Designing a nanobody against a Bacillales post-transcriptional regulator

Target: MPEHELMQCIEELCNSKAREFRMYGYENVTGEQVWACVSENYRRGWPRLNRLVNDIISLKANRFMNWLMLSVYKDDDDKNEKK

Starting nanobody, numbered sequentially along the chain: QVQLQESGGGLVQAGGSLRLSCAASGSGVLIYKVGWYRQAPGKEREQVAGIKINDGATYADSVKGRFTISRDNDTVYLQMNSLKPEDTAVYYCAAYVARPFPGYKTQTYWGQGTQVTVSS

Predicted starting complex, target first:
Amino acid sequence: MPEHELMQCIEELCNSKAREFRMYGYENVTGEQVWACVSENYRRGWPRLNRLVNDIISLKANRFMNWLMLSVYKDDDDKNEKK
Amino acid sequence: QVQLQESGGGLVQAGGSLRLSCAASGSGVLIYKVGWYRQAPGKEREQVAGIKINDGATYADSVKGRFTISRDNDTVYLQMNSLKPEDTAVYYCAAYVARPFPGYKTQTYWGQGTQVTVSS
């Protein structure tokens, strides 16, 4: 099935990117986190296949880490805790 | 969650043209295929066209040469030319969505439909 091959390719690309980030010293990075970061940009539609692949391959560690840290801080603010 | 909005339907005389649009909104999902379907009163819903993420297009025999499916980054279009009264139906877009990780899952989302009426 063509969609099975597409999903397997995406998973392999994201896992490879996560391994790249772990080689740079960013522990506990997973392919699922890479996918969550990249796919956030597809909110209003869908990419062509080559853009999807390029978005994964070109993702930089600093952009990924900034995205991850913003998600943590945003969750704390959303808890509506007293200061 | 994915929401689909069809637009572009209406009343047109036979031989005329209409262009339908399907805009998607949502995050964290991958649309790998969009289909256009139609349902006339008293008939089963049928696929008239589909387009994949690699831009491969398919058409029902009843619309080949008259309908063209295309897309840009945000929207899928159905150009309907040489319309006939038998093309009268509610037209729906359907998005075939996948979530990679863990082990992919697929789901289909449907729009509310847009009425196309072709008068003789």

All structures and binding effects described here are computed predictions, not measurements.

1. The first mutant has aspartate in place of the nanobody's Tyr32, which packs against target Glu3, and isoleucine in place of Gly103, which grazes target Glu11. Does this undermine what the starting design, our reference, does well? Prediction: Yes, it does. No reliable binding arrangement emerges. Aspartate may repel Glu3, though either mutation could be responsible.

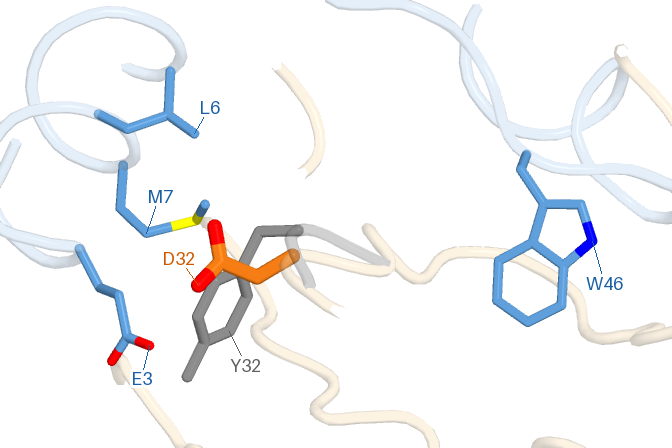
Aspartate in place of Tyr32 near target Glu3 and Leu6, with the old side chain gray, the new one orange and target residues blue. Each close-up shows one of several predicted models, with close polar atoms joined by dashes; only those that persist from model to model count as bonds in the text.

2. Threonine replaces CDR1's Leu30, which lies against target Met7, Trp35, Pro47 and Leu52, and phenylalanine replaces CDR3's Tyr104, which touches target His4 and Met7. Is binding increased, decreased or unchanged? Prediction: Decreased. The model cannot place this mutant with confidence. Small, polar threonine may suit leucine's greasy surroundings poorly, but the mutations are not tested separately.

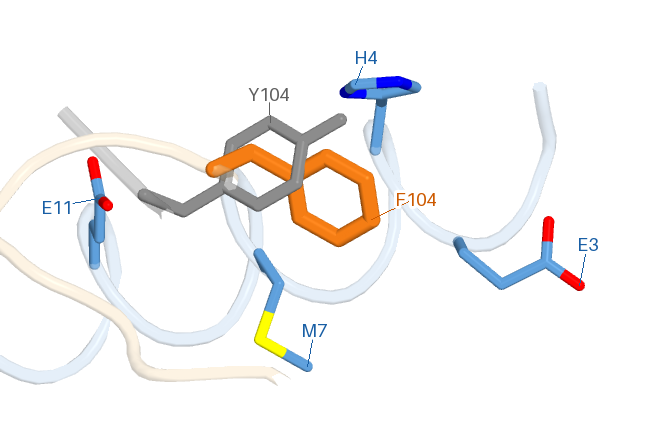
Phenylalanine in place of Tyr104, near target His4 and Met7.

3. Tyrosine takes the place of CDR3's Arg99, which has no stable contact with the target. Does the target gain a stronger partner? Prediction: No, an equivalent one. Tyrosine finds no lasting contact either, which probably explains the tie. The reference stays.

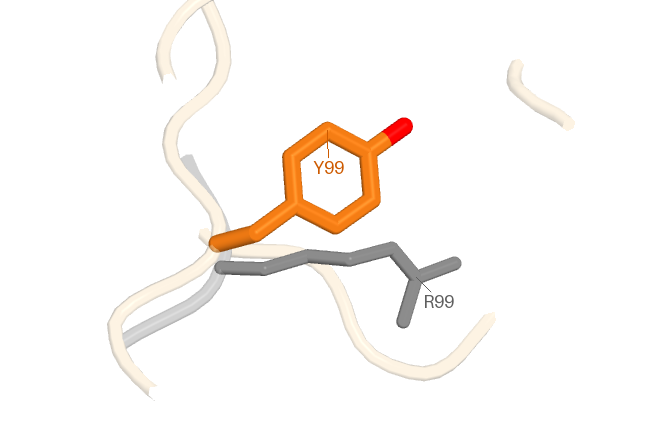
Tyrosine in place of Arg99, with no target residue close enough to show.

4. Serine replaces CDR2's Lys52, which brushes target Trp46, and glycine replaces CDR3's Val97, which makes no steady contact. Does the pair set the design back? Prediction: No, it improves on the reference, and both mutations are kept. Ser52 still only brushes Trp46, Gly97 gains nothing, and the nanobody's Ile51 and Ile53 lose their packing on Trp46. The contacts do not explain the gain.

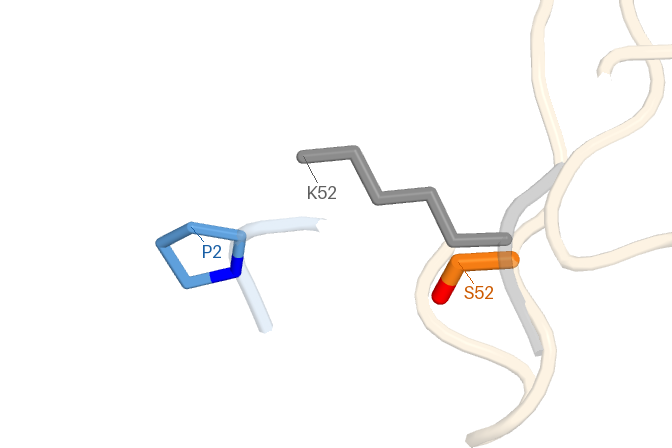
Serine in place of Lys52, near target Pro2.

5. Valine replaces Ile31, which rests on target Trp46, and asparagine replaces Phe101, which packs against target Glu11, Cys14, Asn15, Gly31, Glu32 and Trp35. Does binding rise, fall or hold? Prediction: It falls. Val31 still meets Trp46, but Asn101 retains only Glu32. Losing the broad aromatic surface is the likelier cause.

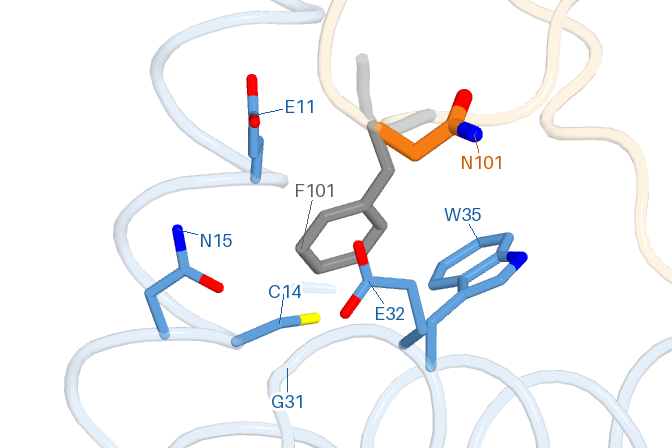
Asparagine in place of Phe101, near target Cys14, Glu32 and Trp35.

6. This mutant has tryptophan in place of Ile31, beside target Trp46, and methionine in place of Ala98, which touches target Met7. Is it a stronger partner? Prediction: No, a much weaker one. Trp31 keeps Trp46 and Met98 adds target Leu6, while the nanobody's Tyr32 loses Leu6. The extra bulk may displace neighbors, though neither mutation can be singled out.

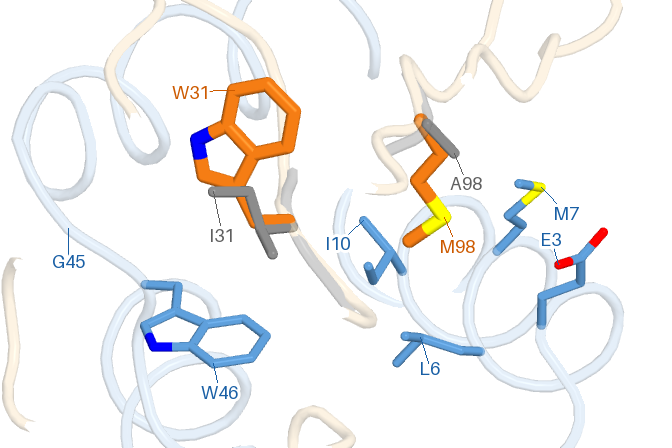
Methionine in place of Ala98 and tryptophan in place of Ile31, near target Leu6, Met7 and Trp46.

7. Arginine replaces Tyr32, which in the reference hydrogen-bonds to target Glu3 and packs against Glu3 and Leu6. Does this undercut the interface? Prediction: Yes, severely. No dependable pose is found, even though arginine's charge complements Glu3. Taken with the aspartate mutant, this suggests that tyrosine's ring and hydroxyl offer something charge cannot replace.

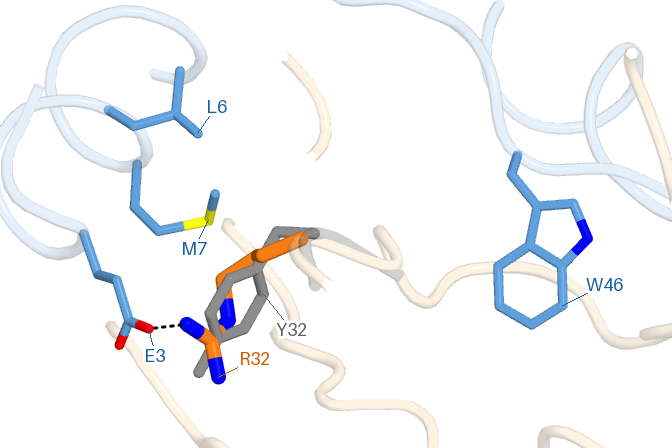
Arginine in place of Tyr32, near target Glu3 and Leu6.

8. Tyrosine replaces Arg99, now just grazing target Met7, and glycine replaces Phe101, which covers the target patch around Cys14 and Trp35. Is binding increased, decreased or unchanged? Prediction: Decreased. Neither new residue holds a contact, and neighboring Pro100 loses target Met7 and Ile10. Since tyrosine alone was neutral earlier, removal of the Phe101 ring is the main suspect.

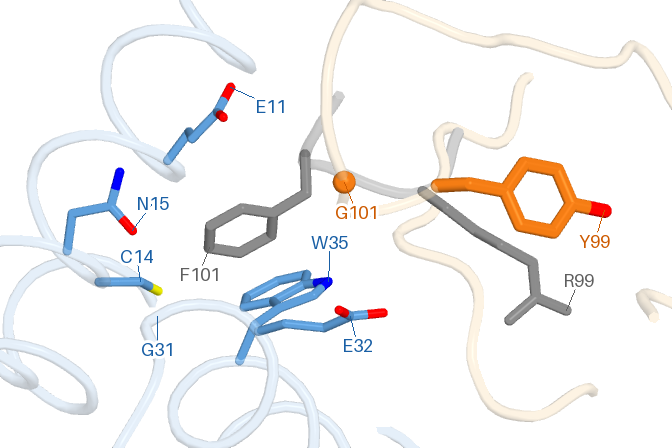
Glycine in place of Phe101 and tyrosine in place of Arg99, with target Cys14, Glu32 and Trp35.

9. Aspartate replaces Tyr32, the partner of target Glu3 and Leu6, and leucine replaces Phe101, which spans target Glu11 to Trp35. Does the target get a better binder? Prediction: No, a far weaker one. The complex cannot be modelled confidently. Both aromatic anchors are gone, so this says little about leucine by itself.

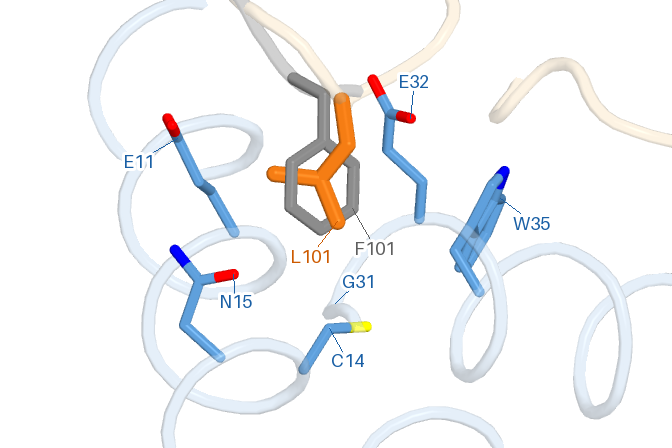
Leucine in place of Phe101, near target Glu11, Cys14 and Trp35.

10. Isoleucine replaces Leu30, which currently packs against target Trp35 and Pro47. Does this erode the reference's fit? Prediction: Yes, it does. Ile30 touches target Met7, Ile10, Trp35 and Leu52, but the nanobody's Ile53 and Arg71 lose contacts with target Pro47. Branching nearer the backbone may shift the loop, so touching more residues need not mean fitting better.

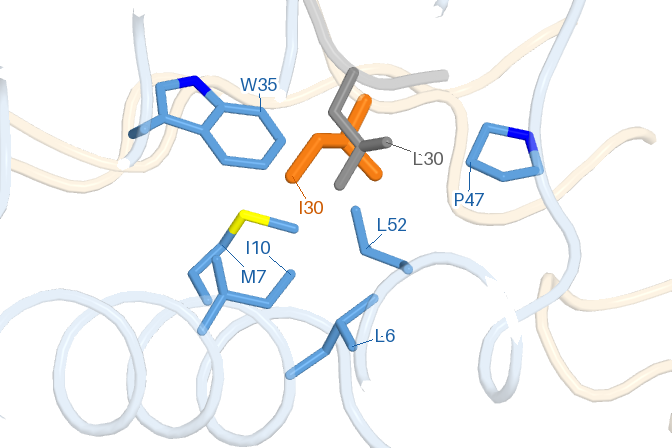
Isoleucine in place of Leu30, among target Met7, Ile10, Trp35 and Pro47.

11. Phenylalanine replaces Val34, which packs on target Trp46, and arginine replaces Phe101, seated between target Glu11, Cys14, Glu32 and Trp35. Does binding go up, go down or stay level? Prediction: It goes down. Phe34 has no stable contact, and Arg101 keeps only Glu32. Despite the nearby acids, this patch seems to prefer a ring, although the loss at position 34 may contribute.

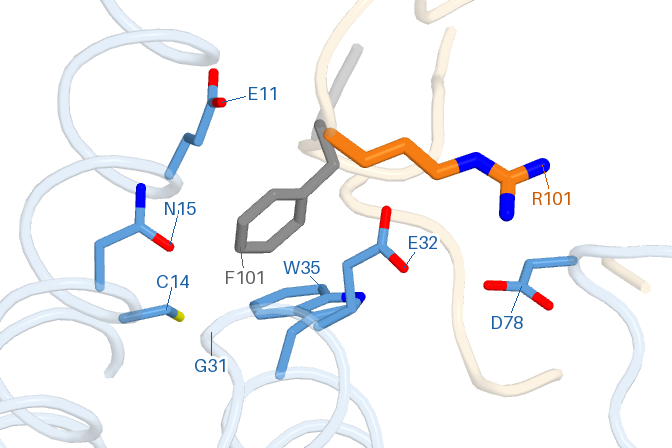
Arginine in place of Phe101, near target Glu11, Glu32 and Trp35.

12. Arginine takes the place of Ala98, which touches target Met7. Does this make a stronger partner? Prediction: Yes, and it becomes the reference. Arg98 keeps Met7 and forms salt bridges with target Glu3 and Glu11. Its long chain probably preserves the packing while delivering positive charge to the acidic face of this helix.

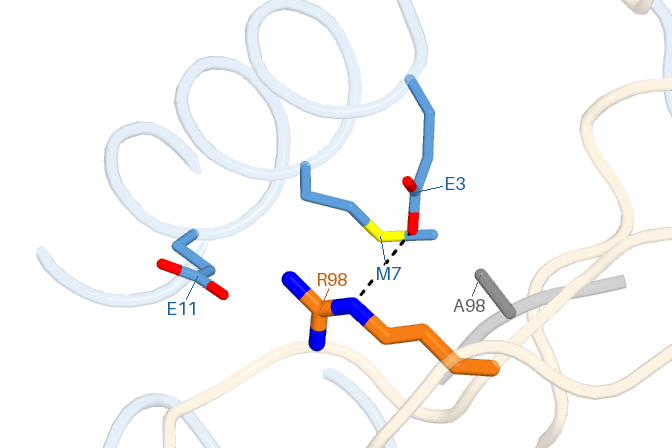
Arginine in place of Ala98, with target Glu3, Met7 and Glu11.

13. Valine replaces Ile31, which lies against target Trp46, this time on its own. Does it undermine the design? Prediction: No, it keeps pace, and the reference stays. Val31 still packs on Trp46, so the extra carbon seems dispensable. This also points toward Asn101 as the problem in mutant 5.

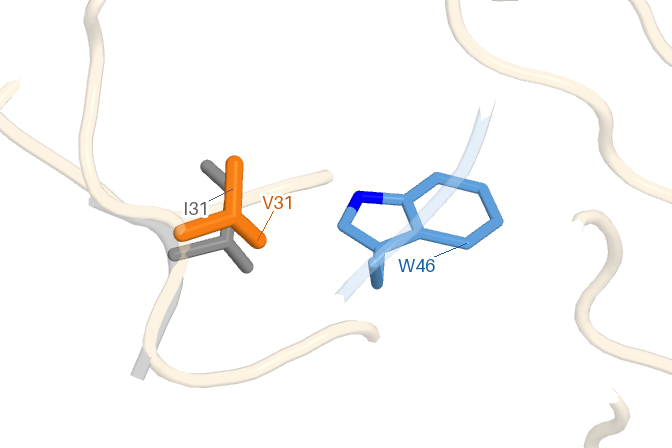
Valine in place of Ile31, beside target Trp46.

14. Alanine replaces CDR2's Asn54, which skims target Met1 and Leu49, and arginine replaces CDR3's Tyr96, which has no steady contact. Is binding increased, decreased or unchanged? Prediction: Increased, and both mutations carry forward. Ala54 still skims Leu49, Arg96 just reaches target Glu3, and the nanobody's Ala24 gains a backbone hydrogen bond with target Gly45. Added positive charge near Glu3 may help, but the credit cannot be divided.

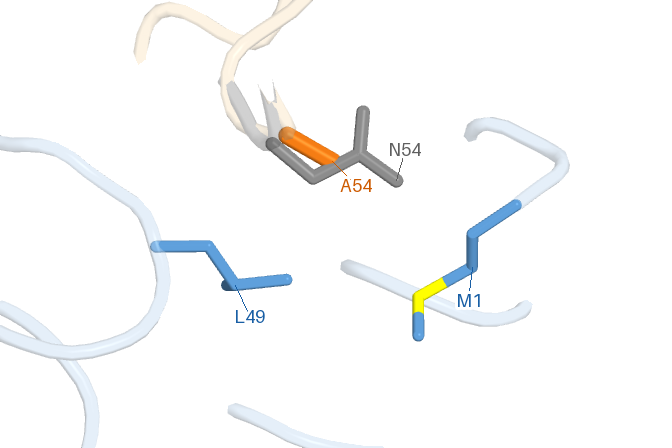
Alanine in place of Asn54, near target Met1 and Leu49.

15. Serine replaces CDR3's Pro102, which makes no lasting contact with the target. Is the result a stronger partner? Prediction: No, a comparable one, so proline stays. Ser102 also stays clear of the target, and the loop apparently tolerates losing proline's rigidity.

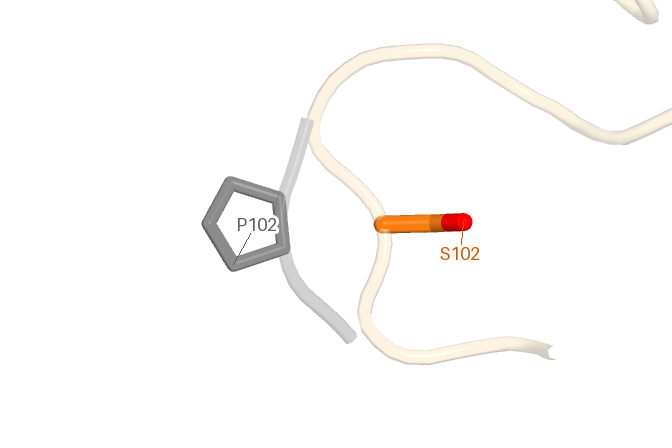
Serine in place of Pro102, with no target residue near enough to show.

16. Alanine returns in place of Arg98, which packs on target Met7 and forms a salt bridge with target Glu11. Does this weaken what the reference has? Prediction: Yes, greatly. Ala98 keeps Met7 but cannot pair with Glu11, and the nanobody's Ile31 loses a backbone hydrogen bond to target Trp46. The reversal supports a role for arginine's reach and charge.

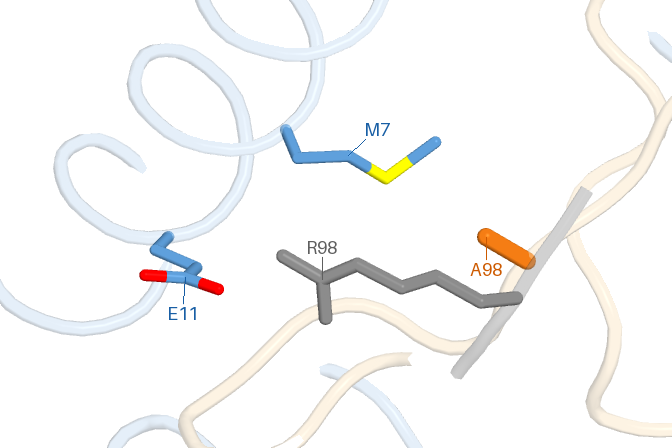
Alanine in place of Arg98, near target Met7 and Glu11.

17. Isoleucine replaces Leu30, now against target Leu6, Met7, Ile10 and Trp35, and tyrosine replaces Arg96, which grazes target Glu3. Does binding strengthen, weaken or hold? Prediction: It weakens. Ile30 misses Leu6, Tyr96 has no steady contact, and the nanobody's contacts around target Trp46 rearrange. Isoleucine was unfavorable alone, so this does not establish the value of Arg96.

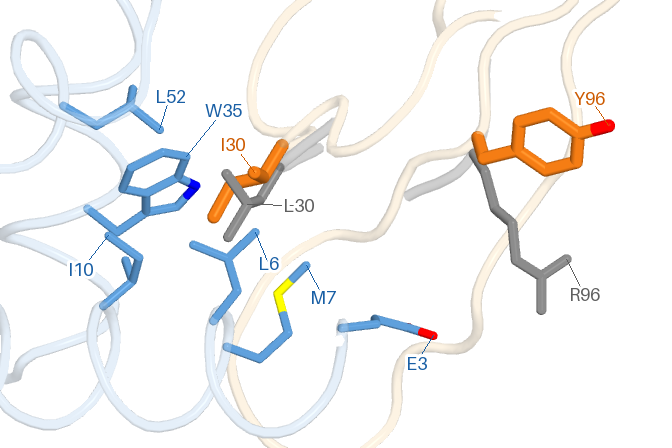
Isoleucine in place of Leu30 and tyrosine in place of Arg96, near target Glu3, Leu6 and Trp35.

18. Threonine replaces CDR2's Ala57 and tyrosine replaces Arg99, neither of which holds a contact with the target. Does the target gain a stronger partner? Prediction: Yes, and both mutations are kept. Thr57 stays clear, while Tyr99 hydrogen-bonds to target Glu32 and packs against Glu32 and Trp35, although Arg98 loses its salt bridge to target Glu11. Tyrosine was neutral in mutant 3, so intervening mutations may have repositioned the loop, or threonine may contribute.

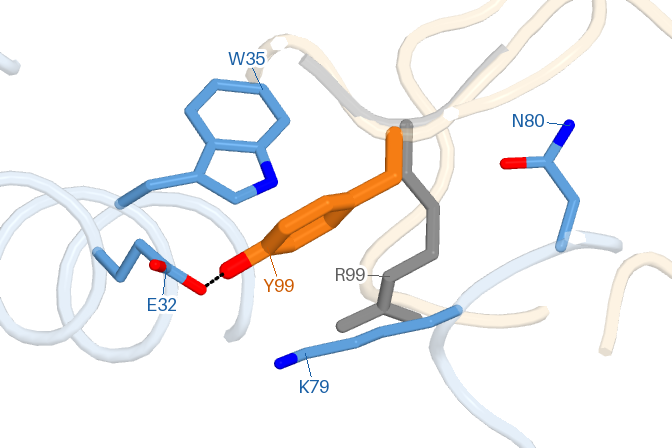
Tyrosine in place of Arg99, with target Glu32 and Trp35.

Mutant 18 is the best design overall and is predicted to bind far better than the start. It carries Ser52, Ala54, Thr57, Arg96, Gly97, Arg98 and Tyr99.

Final nanobody: QVQLQESGGGLVQAGGSLRLSCAASGSGVLIYKVGWYRQAPGKEREQVAGISIADGTTYADSVKGRFTISRDNDTVYLQMNSLKPEDTAVYYCAARGRYPFPGYKTQTYWGQGTQVTVSS

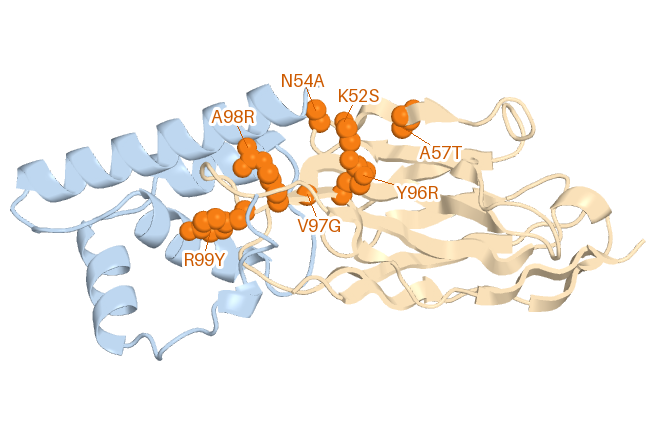
The final complex, with the target pale blue, the nanobody pale orange and the mutated side chains as orange spheres.

What does this target want? The predictions favor leucine at nanobody position 30, against target Leu6, Met7, Ile10 and Trp35, and tyrosine at 32, beside target Glu3. In CDR3 they favor phenylalanine at 101, over target Cys14 and Trp35, and arginine at 98, on Met7 near the target's glutamates, although its salt bridges do not persist in the final model. Tyrosine at 99 appears useful when it can reach target Glu32 and Trp35.

Target Trp46 is cradled by the nanobody's Ile31, Val34, Ile51, Ile53 and Val76, with valine also tolerated at 31. Framework Arg71 and Asn73 bond to the backbone of that target loop, and Asp55 pairs with target Arg48, though these three were never varied.

The predictions argue against charged residues at 32, isoleucine at 30 and alanine at 98. Less certainly, because the mutations came in pairs, they also discourage threonine at 30, bulky rings at 31 or 34, and giving up the ring at 101.